Engineer: The target is the bacterial cell division protein ZapA: MKKRFDIRVMDQDFSILSDKEDAYAERVVGFVNDRARETRKAVKDGTDLGIAILVALNIADELFEVRKQREEDMGQMESRAARLIDYISTRGNT

The starting nanobody, numbered sequentially along its chain, is: QVQLVESGGGSVQAGGSLRLSCAASGSTISTYLMAWFRQAPGKGREGVAVIDDGPHYSDAVKGRFTISQDNAKNTLYLQMNSLKPEDTAMYYCAALDPRGLSFVITGAEAFRYWGQGTQVTVSS

Co-folded model of the target and the binder:
């Protein structure tokens, strides 16, 4: 069930609905605001829309890097498991 | 894929009442976030009332307007009492599909489906 939250992002007030816990929603909003503040420092006269788009692009890039690392880690785990299975199968009671 | 048609607008004297209806077709409104917006001449569109985890109202209409929803009739209502000349505007029914989103903004920019509007005119 989604519930109503009043939030402030980039100096504007919004009313939103979410089914997330209060503490988690606050962390997500805080994270976005921190990124917007850092992006504002890096861009001399960016519009609020431009800053928001840059924040979204950089978050998406980070997400894809995290996904890529997780896929690599899973592949290494599968390879190690396969080698262990082969080792056990060939090592038997000989 | 919901179509919305407003009705019930008209002219009334200050202090009067009107009941707006928004008939929906193509989908059941129980799955949507439903709201009323209004736009006075020369002004931006503003939120009036929304039903989500309960009814919510703008400060301008709180205590005078009541939003309600009849799922059996697939219809949204706005009961407007103690009308003032400042309430004169085109009134719009709007819907937003919140499914699949963890965070949903309830401002006008988030609503995808809109009716054509019904005019409310309140004279002194």
């Amino acid at each position: 069930m989604k519930k109503r939250f009043d939030i402030r992002v980039m100096d504007q007030d919004f009313s939103i609905l979410s089914d997330k816990e209060d503490a988690y929603a606050e962390r997500v909003v805080g994270f976005v605001n921190d990124r917007a503040r850092e992006t504002r420092k890096a861009v001399k006269d960016g519009t609020d829309l431009g800053i928001a788009i840059l924040v979204a692009l950089n978050i998406a890039d980070e997400l894809f890097e995290v996904r890529k690392q997780r896929e690599e880690d899973m592949g290494q785990m599968e390879s190690r498991a396969a080698r262990l299975i082969d080792y056990i199968s060939t090592r038997g009671n000989t | 894929q919901v179509q919305l048609v407003e009705s019930g607008g008209g002219s009334v004297q200050a202090g009067g009442s009107l009941r707006l209806s928004c008939a929906a077709s193509g989908s059941t409104i129980s799955t949507y976030l439903m709201a009323w917006f209004r736009q006075a001449p020369g002004k931006g569109r503003e939120g009036v009332a929304v039903i989500d985890d309960g009814p919510h109202y703008s400060d301008a209409v709180k205590g005078r307007f009541t939003i309600s929803q009849d799922n059996a009739k697939n219809t949204l209502y706005l009961q407007m009492n103690s009308l003032k000349p400042e309430d004169t505007a085109m009134y719009y029914c709007a819907a937003l599909d919140p499914r699949g989103l963890s965070f949903v903004i309830t401002g006008a920019e988030a609503f995808r489906y809109w009716g054509q509007g019904t005019q409310v005119t309140v004279s002194s």

Analyst: Every structure and outcome here reflects a computed view of the interface, not a laboratory measurement.

Engineer: Is binding impaired by G107D, in the binder's CDR3?

Analyst: Not at all; it's predicted to be enhanced. Gly107 has no steady contact with ZapA, whereas Asp107 rests against the target's Phe14 and hydrogen-bonds to the backbone of its Ser15. The new side chain probably helps fasten CDR3 to that strand. Elsewhere, the binder's Asp52 gains a salt bridge to ZapA's Lys2, while its Leu33 and His56 ease away from ZapA's Leu17 and Arg4, respectively. This variant becomes the baseline.

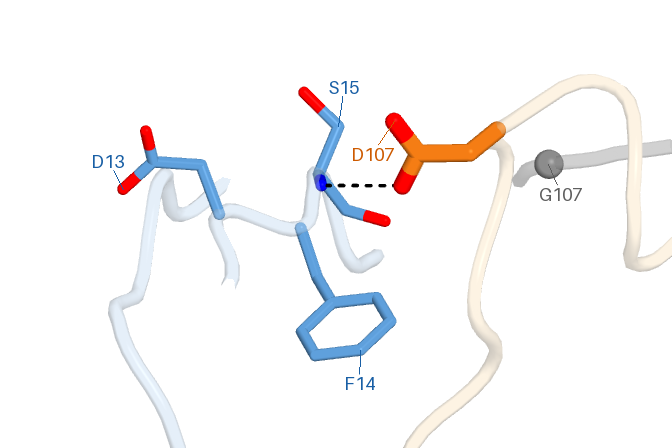
G107D, with the old residue in gray, the new side chain in orange, and ZapA's Asp13, Phe14 and Ser15 in blue. Only one of the repeated predictions is pictured each time, with dashes for its possible hydrogen bonds; the text goes by what most predictions agree on, which may be fewer bonds.

Engineer: Does D52E/D53W/S102W raise, lower or preserve binding?

Analyst: It lowers predicted binding sharply. In the baseline's CDR2, Asp52 pairs with ZapA's Lys2 and Asp53 lies against ZapA's Met1, while Ser102 in CDR3 makes a backbone hydrogen bond to the target's Ser18. The variant can't be placed on the target with confidence. Two bulky tryptophans may crowd the interface, but no single mutation can be blamed.

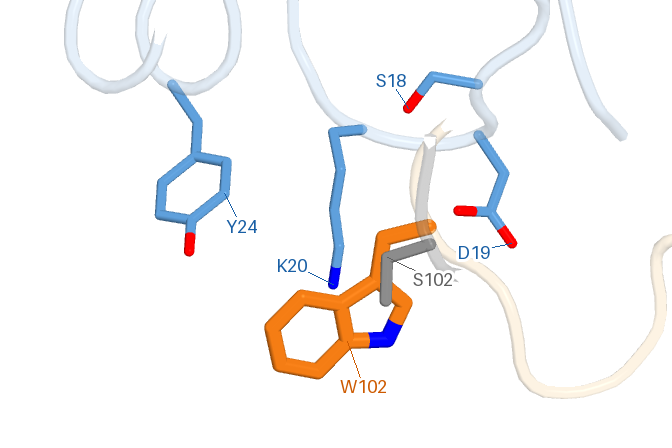
S102W with ZapA's Ser18, Asp19, Lys20 and Tyr24.

Engineer: Might L33W/D53Q/D107E be expected to bind more poorly?

Analyst: Yes, far poorer binding is expected, and no reliable complex emerges. Leu33 in CDR1 only grazes ZapA's Leu17, and tryptophan needs much more room. Gln53 removes a charge beside the target's Met1, and Glu107 lengthens the side chain that reaches its Ser15 backbone. Any of these could be responsible.

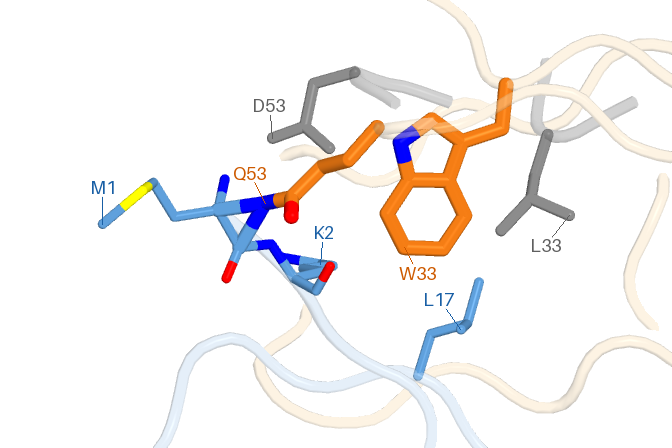
D53Q and L33W with ZapA's Met1, Lys2 and Leu17.

Engineer: Is binding impaired by F103L/I105T/D107S, all in CDR3?

Analyst: Yes, severely, according to the prediction. The baseline's Phe103 nestles among ZapA's Ile16, Ser18, Lys20, Ala25 and Val28, while its Ile105 and Asp107 both touch the target's Phe14. With smaller side chains at all three positions, the binder finds no convincing placement. A loss of buried surface is a plausible cause, though the mutations' separate shares are unknown.

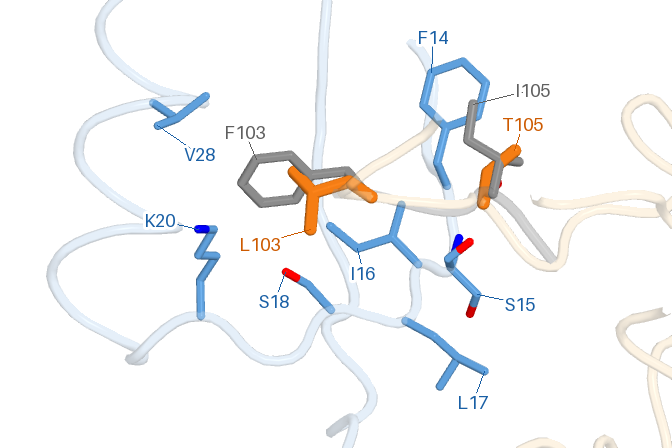
F103L and I105T, overlaid on the baseline's pose, with ZapA residues including Phe14, Ile16, Ser18 and Val28.

Engineer: Tell me whether P98A raises, lowers or preserves binding.

Analyst: It preserves predicted binding. Neither proline nor alanine at this CDR3 position keeps in contact with ZapA, and the loop apparently doesn't need proline's rigidity here. The baseline still carries only G107D.

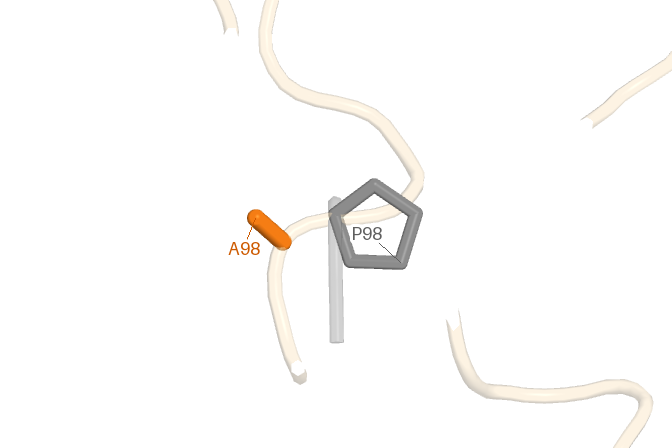
P98A, with no target residue near enough to be drawn.

Engineer: Might the F103Q variant bind the target more poorly?

Analyst: Yes, much poorer binding is expected. The binder's Phe103 spans the target's strand at Ile16 and its helix at Ala25 and Val28, all nonpolar side chains. Glutamine offers them a polar amide that is costly to bury without hydrogen-bond partners. That explanation is an inference, since the variant has no dependable pose to inspect.

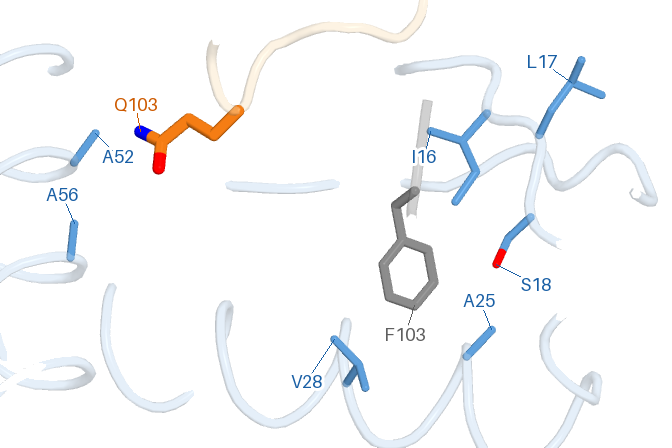
F103Q, overlaid on the baseline's pose, with ZapA residues including Ile16, Ala25, Val28, Ala52 and Ala56.

Engineer: Does G54N/P98A/T106I impair binding?

Analyst: No, it enhances predicted binding. In CDR3, Ile106 keeps threonine's backbone-to-backbone hydrogen bond with ZapA's Ser15. It gives up the side-chain hydrogen bond, but its packing spreads from the target's Leu17 to Arg4, Ser15 and Ile16 as well. In CDR2, Asn54 settles against ZapA's Met1, which glycine hardly reaches. The binder's Arg99 and Leu101 gain backbone hydrogen bonds to ZapA's Lys2, while its Tyr57 loses one to ZapA's Arg4.

The binder's Ala98 still has no steady contact and is neutral alone, so the gain probably comes from T106I, G54N or both. All three mutations join G107D in the baseline.

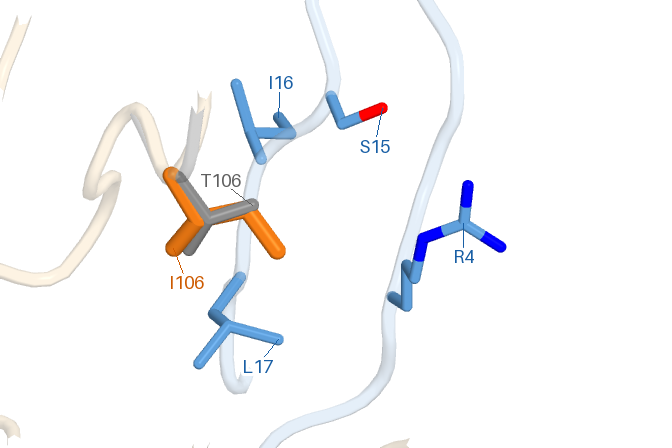
T106I with ZapA's Arg4, Ser15, Ile16 and Leu17.

Engineer: Does H56N, in CDR2, raise, lower or preserve binding?

Analyst: It preserves it in the prediction. Like histidine, Asn56 touches ZapA's Leu17, and it adds contact with ZapA's Lys3. Both it and the binder's Asn54 now hydrogen-bond to the backbone of the target's Lys2, but the binder's Arg99 loses its bond to that residue. The changes may offset each other, and the baseline keeps His56.

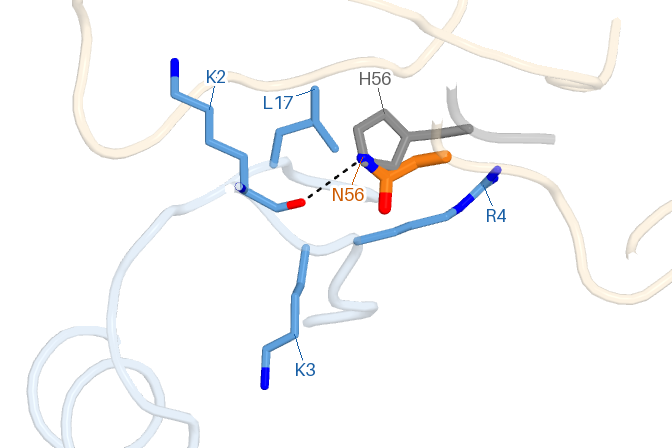
H56N with ZapA's Lys2, Lys3, Arg4 and Leu17.

Engineer: Would you expect A110S to bind more poorly?

Analyst: No; predicted binding is similar. This CDR3 position has no lasting contact with ZapA as alanine or serine, so the added hydroxyl seems to have nothing to offer. The binder's His56 picks up contact with the target's Lys3, without evident benefit. Ala110 stays.

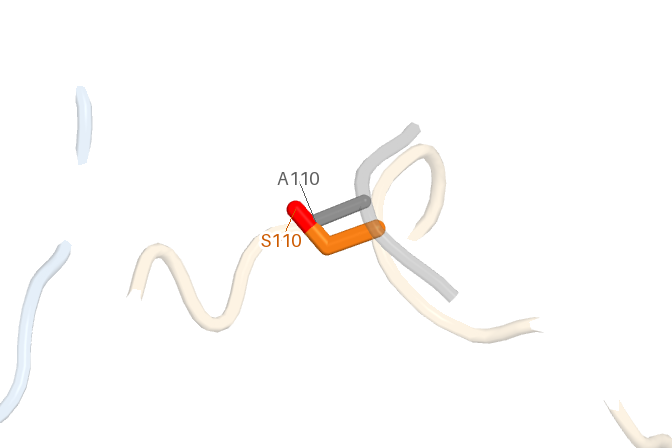
A110S, with no target residue close enough to show.

Engineer: Is binding impaired by E109P?

Analyst: No, it's predicted to be preserved. Neither residue engages ZapA steadily. Proline removes a negative charge and restricts the backbone, and this part of CDR3 appears to tolerate both changes. The mutation isn't carried forward.

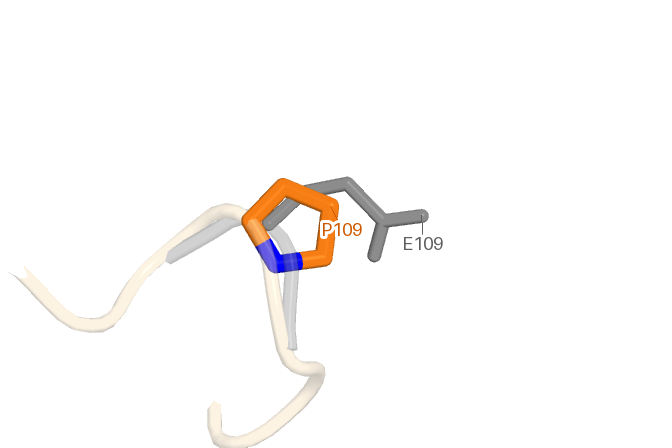
E109P, with no target residue within drawing range.

Engineer: Does R99K strengthen, weaken or preserve binding?

Analyst: It preserves modelled binding. Arg99 in CDR3 makes a backbone hydrogen bond to ZapA's Lys2, whereas Lys99 keeps the positive charge but has no stable contact. That suggests the bond contributes little. The baseline retains arginine.

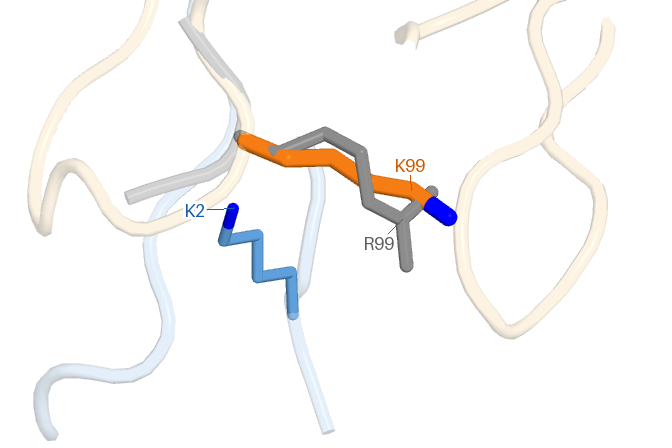
R99K with ZapA's Lys2.

Engineer: Might H56N/S58A/E109P bind the target more poorly?

Analyst: No; similar binding is expected. The binder's Asn56 keeps histidine's contact with ZapA's Leu17, touches its Lys3, and hydrogen-bonds to the backbone of its Lys2 and Arg4. Binder positions 58 and 109 stay off the interface. The binder's Leu33 also meets the target's Leu17, and its Asn54 gains a bond to the target's Lys2 as its Arg99 loses one. Extra hydrogen bonds may bring little because they replace bonds to water. The baseline is unchanged.

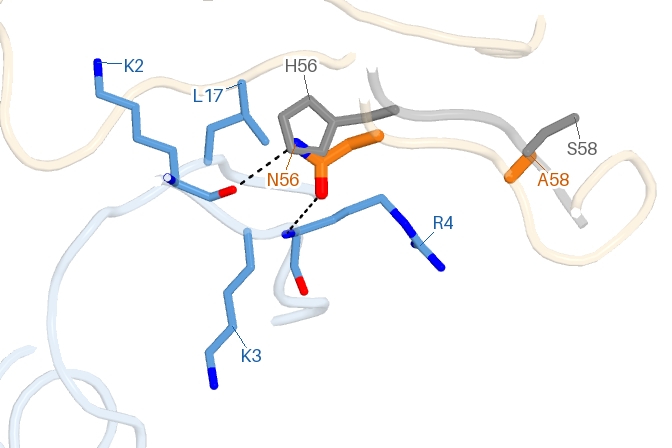
H56N and S58A with ZapA's Lys2, Lys3, Arg4 and Leu17.

Engineer: Is binding impaired by Y57F/R99N/I106K?

Analyst: Yes, predicted binding is greatly impaired, and no trustworthy pose remains. In the baseline, Tyr57 in CDR2 just brushes ZapA's Arg4, Arg99 bonds to ZapA's Lys2, and Ile106 covers the target's Arg4, Ser15, Ile16 and Leu17. Lys106 would put a positive charge beside that arginine and over a partly nonpolar surface. It's a reasonable suspect, but the other two mutations could contribute.

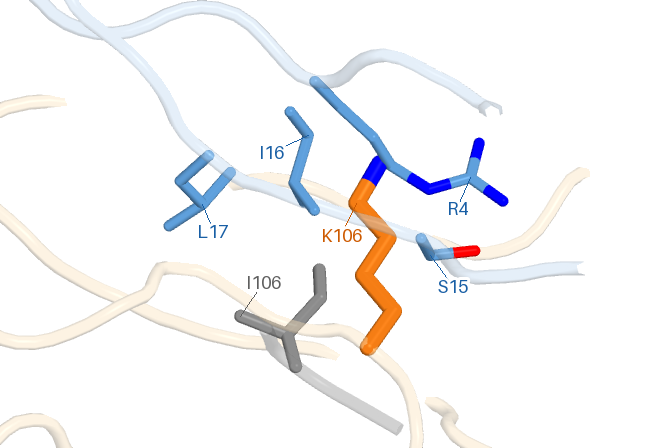
I106K, overlaid on the baseline's pose, with ZapA's Arg4, Ser15, Ile16 and Leu17.

Engineer: Tell me whether L101D raises, lowers or preserves binding.

Analyst: It preserves computed binding. Leu101 in CDR3 has a backbone hydrogen bond to ZapA's Lys2, while Asp101 scarcely reaches that lysine and forms no salt bridge despite the opposite charge. The binder's Asn54 gains a bond to the same lysine's backbone, and its His56 meets ZapA's Lys3, which may compensate. Leu101 stays.

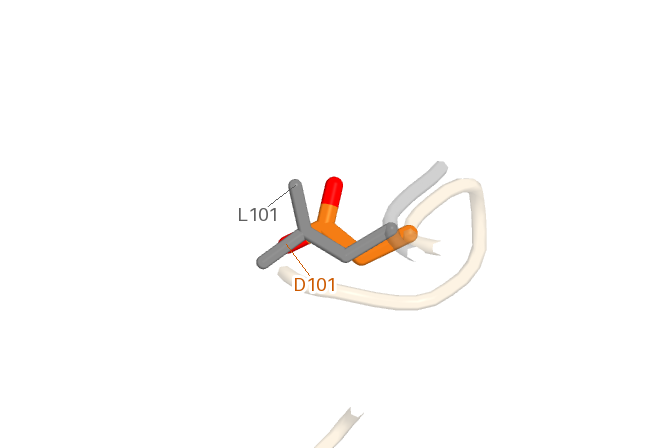
L101D, with no target residue near enough to appear.

Engineer: Might the I106L variant be expected to bind more poorly?

Analyst: Yes, poorer binding is expected. Leu106 touches the same target residues, Arg4, Ser15, Ile16 and Leu17, and keeps the backbone hydrogen bond, so its own contacts don't explain the drop. Its neighbours do change: the binder's Ile105 loses its packing against ZapA's Phe14, and Asp107 its packing against ZapA's Ser15. Isoleucine and threonine both branch at the beta carbon, which favors an extended backbone, so leucine may hold this stretch in place less well. The baseline keeps Ile106.

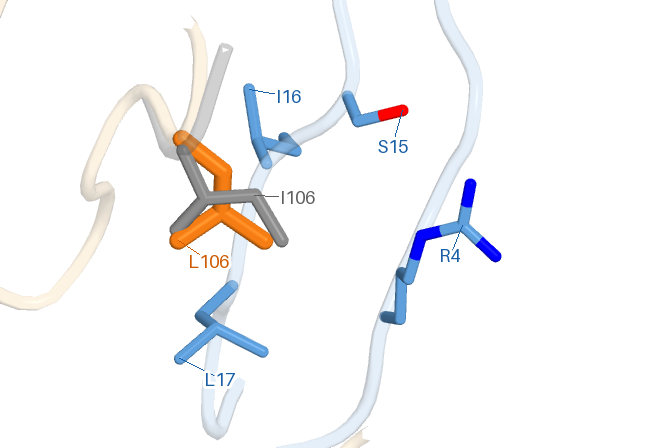
I106L with ZapA's Arg4, Ser15, Ile16 and Leu17.

Engineer: Is binding impaired by F103L alone?

Analyst: Yes, it's predicted to be impaired. The binder's Leu103 retains contact with ZapA's Ser18 but loses its Ile16, Lys20, Ala25 and Val28. Leucine is nonpolar, which may be why it does less harm here than glutamine does to the earlier baseline, but it seems to lack the aromatic ring's reach. Phe103 stays.

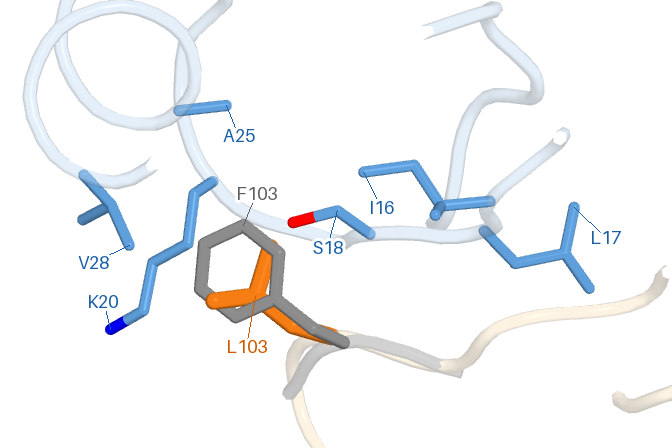
F103L with ZapA's Ile16, Leu17, Ser18, Lys20, Ala25 and Val28.

Engineer: Does L33H, in CDR1, raise, lower or preserve binding?

Analyst: It's predicted to preserve it. His33 trades leucine's glancing contact with ZapA's Leu17 for a hydrogen bond to ZapA's Lys2. Meanwhile, the binder's Arg99 and Leu101 lose their bonds to that lysine, and its Ile106 loses contact with the target's Ile16. The lysine seems to change partners without net gain, and the mutation isn't kept.

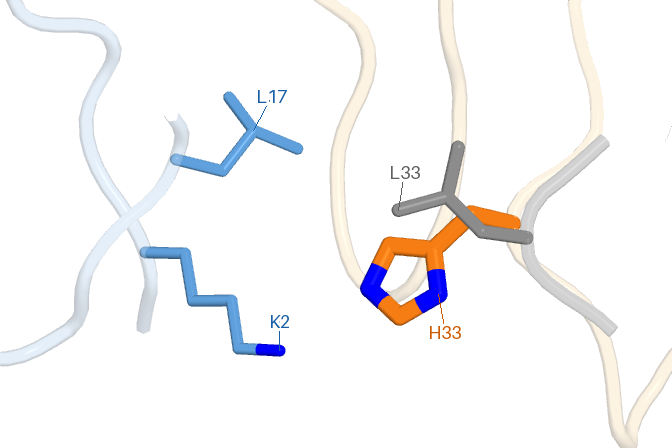
L33H with ZapA's Lys2 and Leu17.

Engineer: Might V104M bind the target more poorly?

Analyst: No; the prediction is for similar binding. Met104 in CDR3 keeps valine's backbone-to-backbone hydrogen bond with ZapA's Leu17 and adds packing against that residue and ZapA's Lys2. The binder's Arg99 and Leu101 again lose their bonds to the lysine. The backbone pairing may matter more here than the choice between these side chains. The baseline keeps Val104.

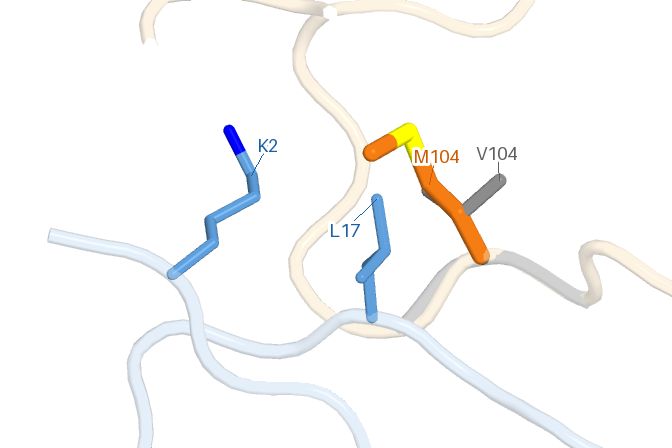
V104M with ZapA's Lys2 and Leu17.

Engineer: Which design comes out best overall?

Analyst: The one carrying G54N/P98A/T106I/G107D. It's predicted to bind far better than the starting nanobody, with moderate confidence in the modelled interface. Its sequence is: QVQLVESGGGSVQAGGSLRLSCAASGSTISTYLMAWFRQAPGKGREGVAVIDDNPHYSDAVKGRFTISQDNAKNTLYLQMNSLKPEDTAMYYCAALDARGLSFVIIDAEAFRYWGQGTQVTVSS

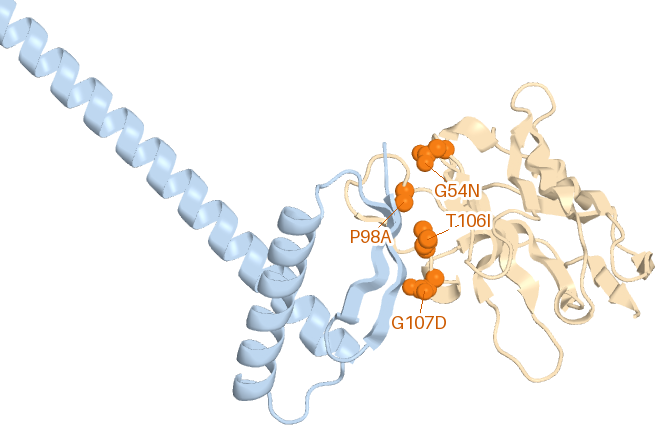
The whole final complex, with ZapA in pale blue, the binder in pale orange and the side chains of G54N/P98A/T106I/G107D as orange spheres.

Engineer: What does this target want from a binder?

Analyst: The predictions favor a CDR3 whose residues 102 to 107 run along ZapA's strand from Phe14 to Ser18, held by backbone hydrogen bonds from binder positions 102, 104 and 106. They favor phenylalanine at 103, large and nonpolar enough to reach the target's Ile16, Ala25 and Val28. At 106 they prefer beta-branched isoleucine to leucine, and at 107 they prefer aspartate, which bonds to the target's Ser15 backbone, to glycine. The binder's Ile105 supplies nonpolar contact with ZapA's Phe14, and position 104 accepts valine or methionine.

Rearranging hydrogen bonds around ZapA's Lys2 makes little predicted difference, as do the mutations tried at binder positions 98, 109 and 110. The predictions argue against a smaller or polar side chain at 103 and against leucine at 106. They also suggest caution with lysine at 106 and tryptophan at 33, 53 or 102, although that evidence comes only from variants with several mutations.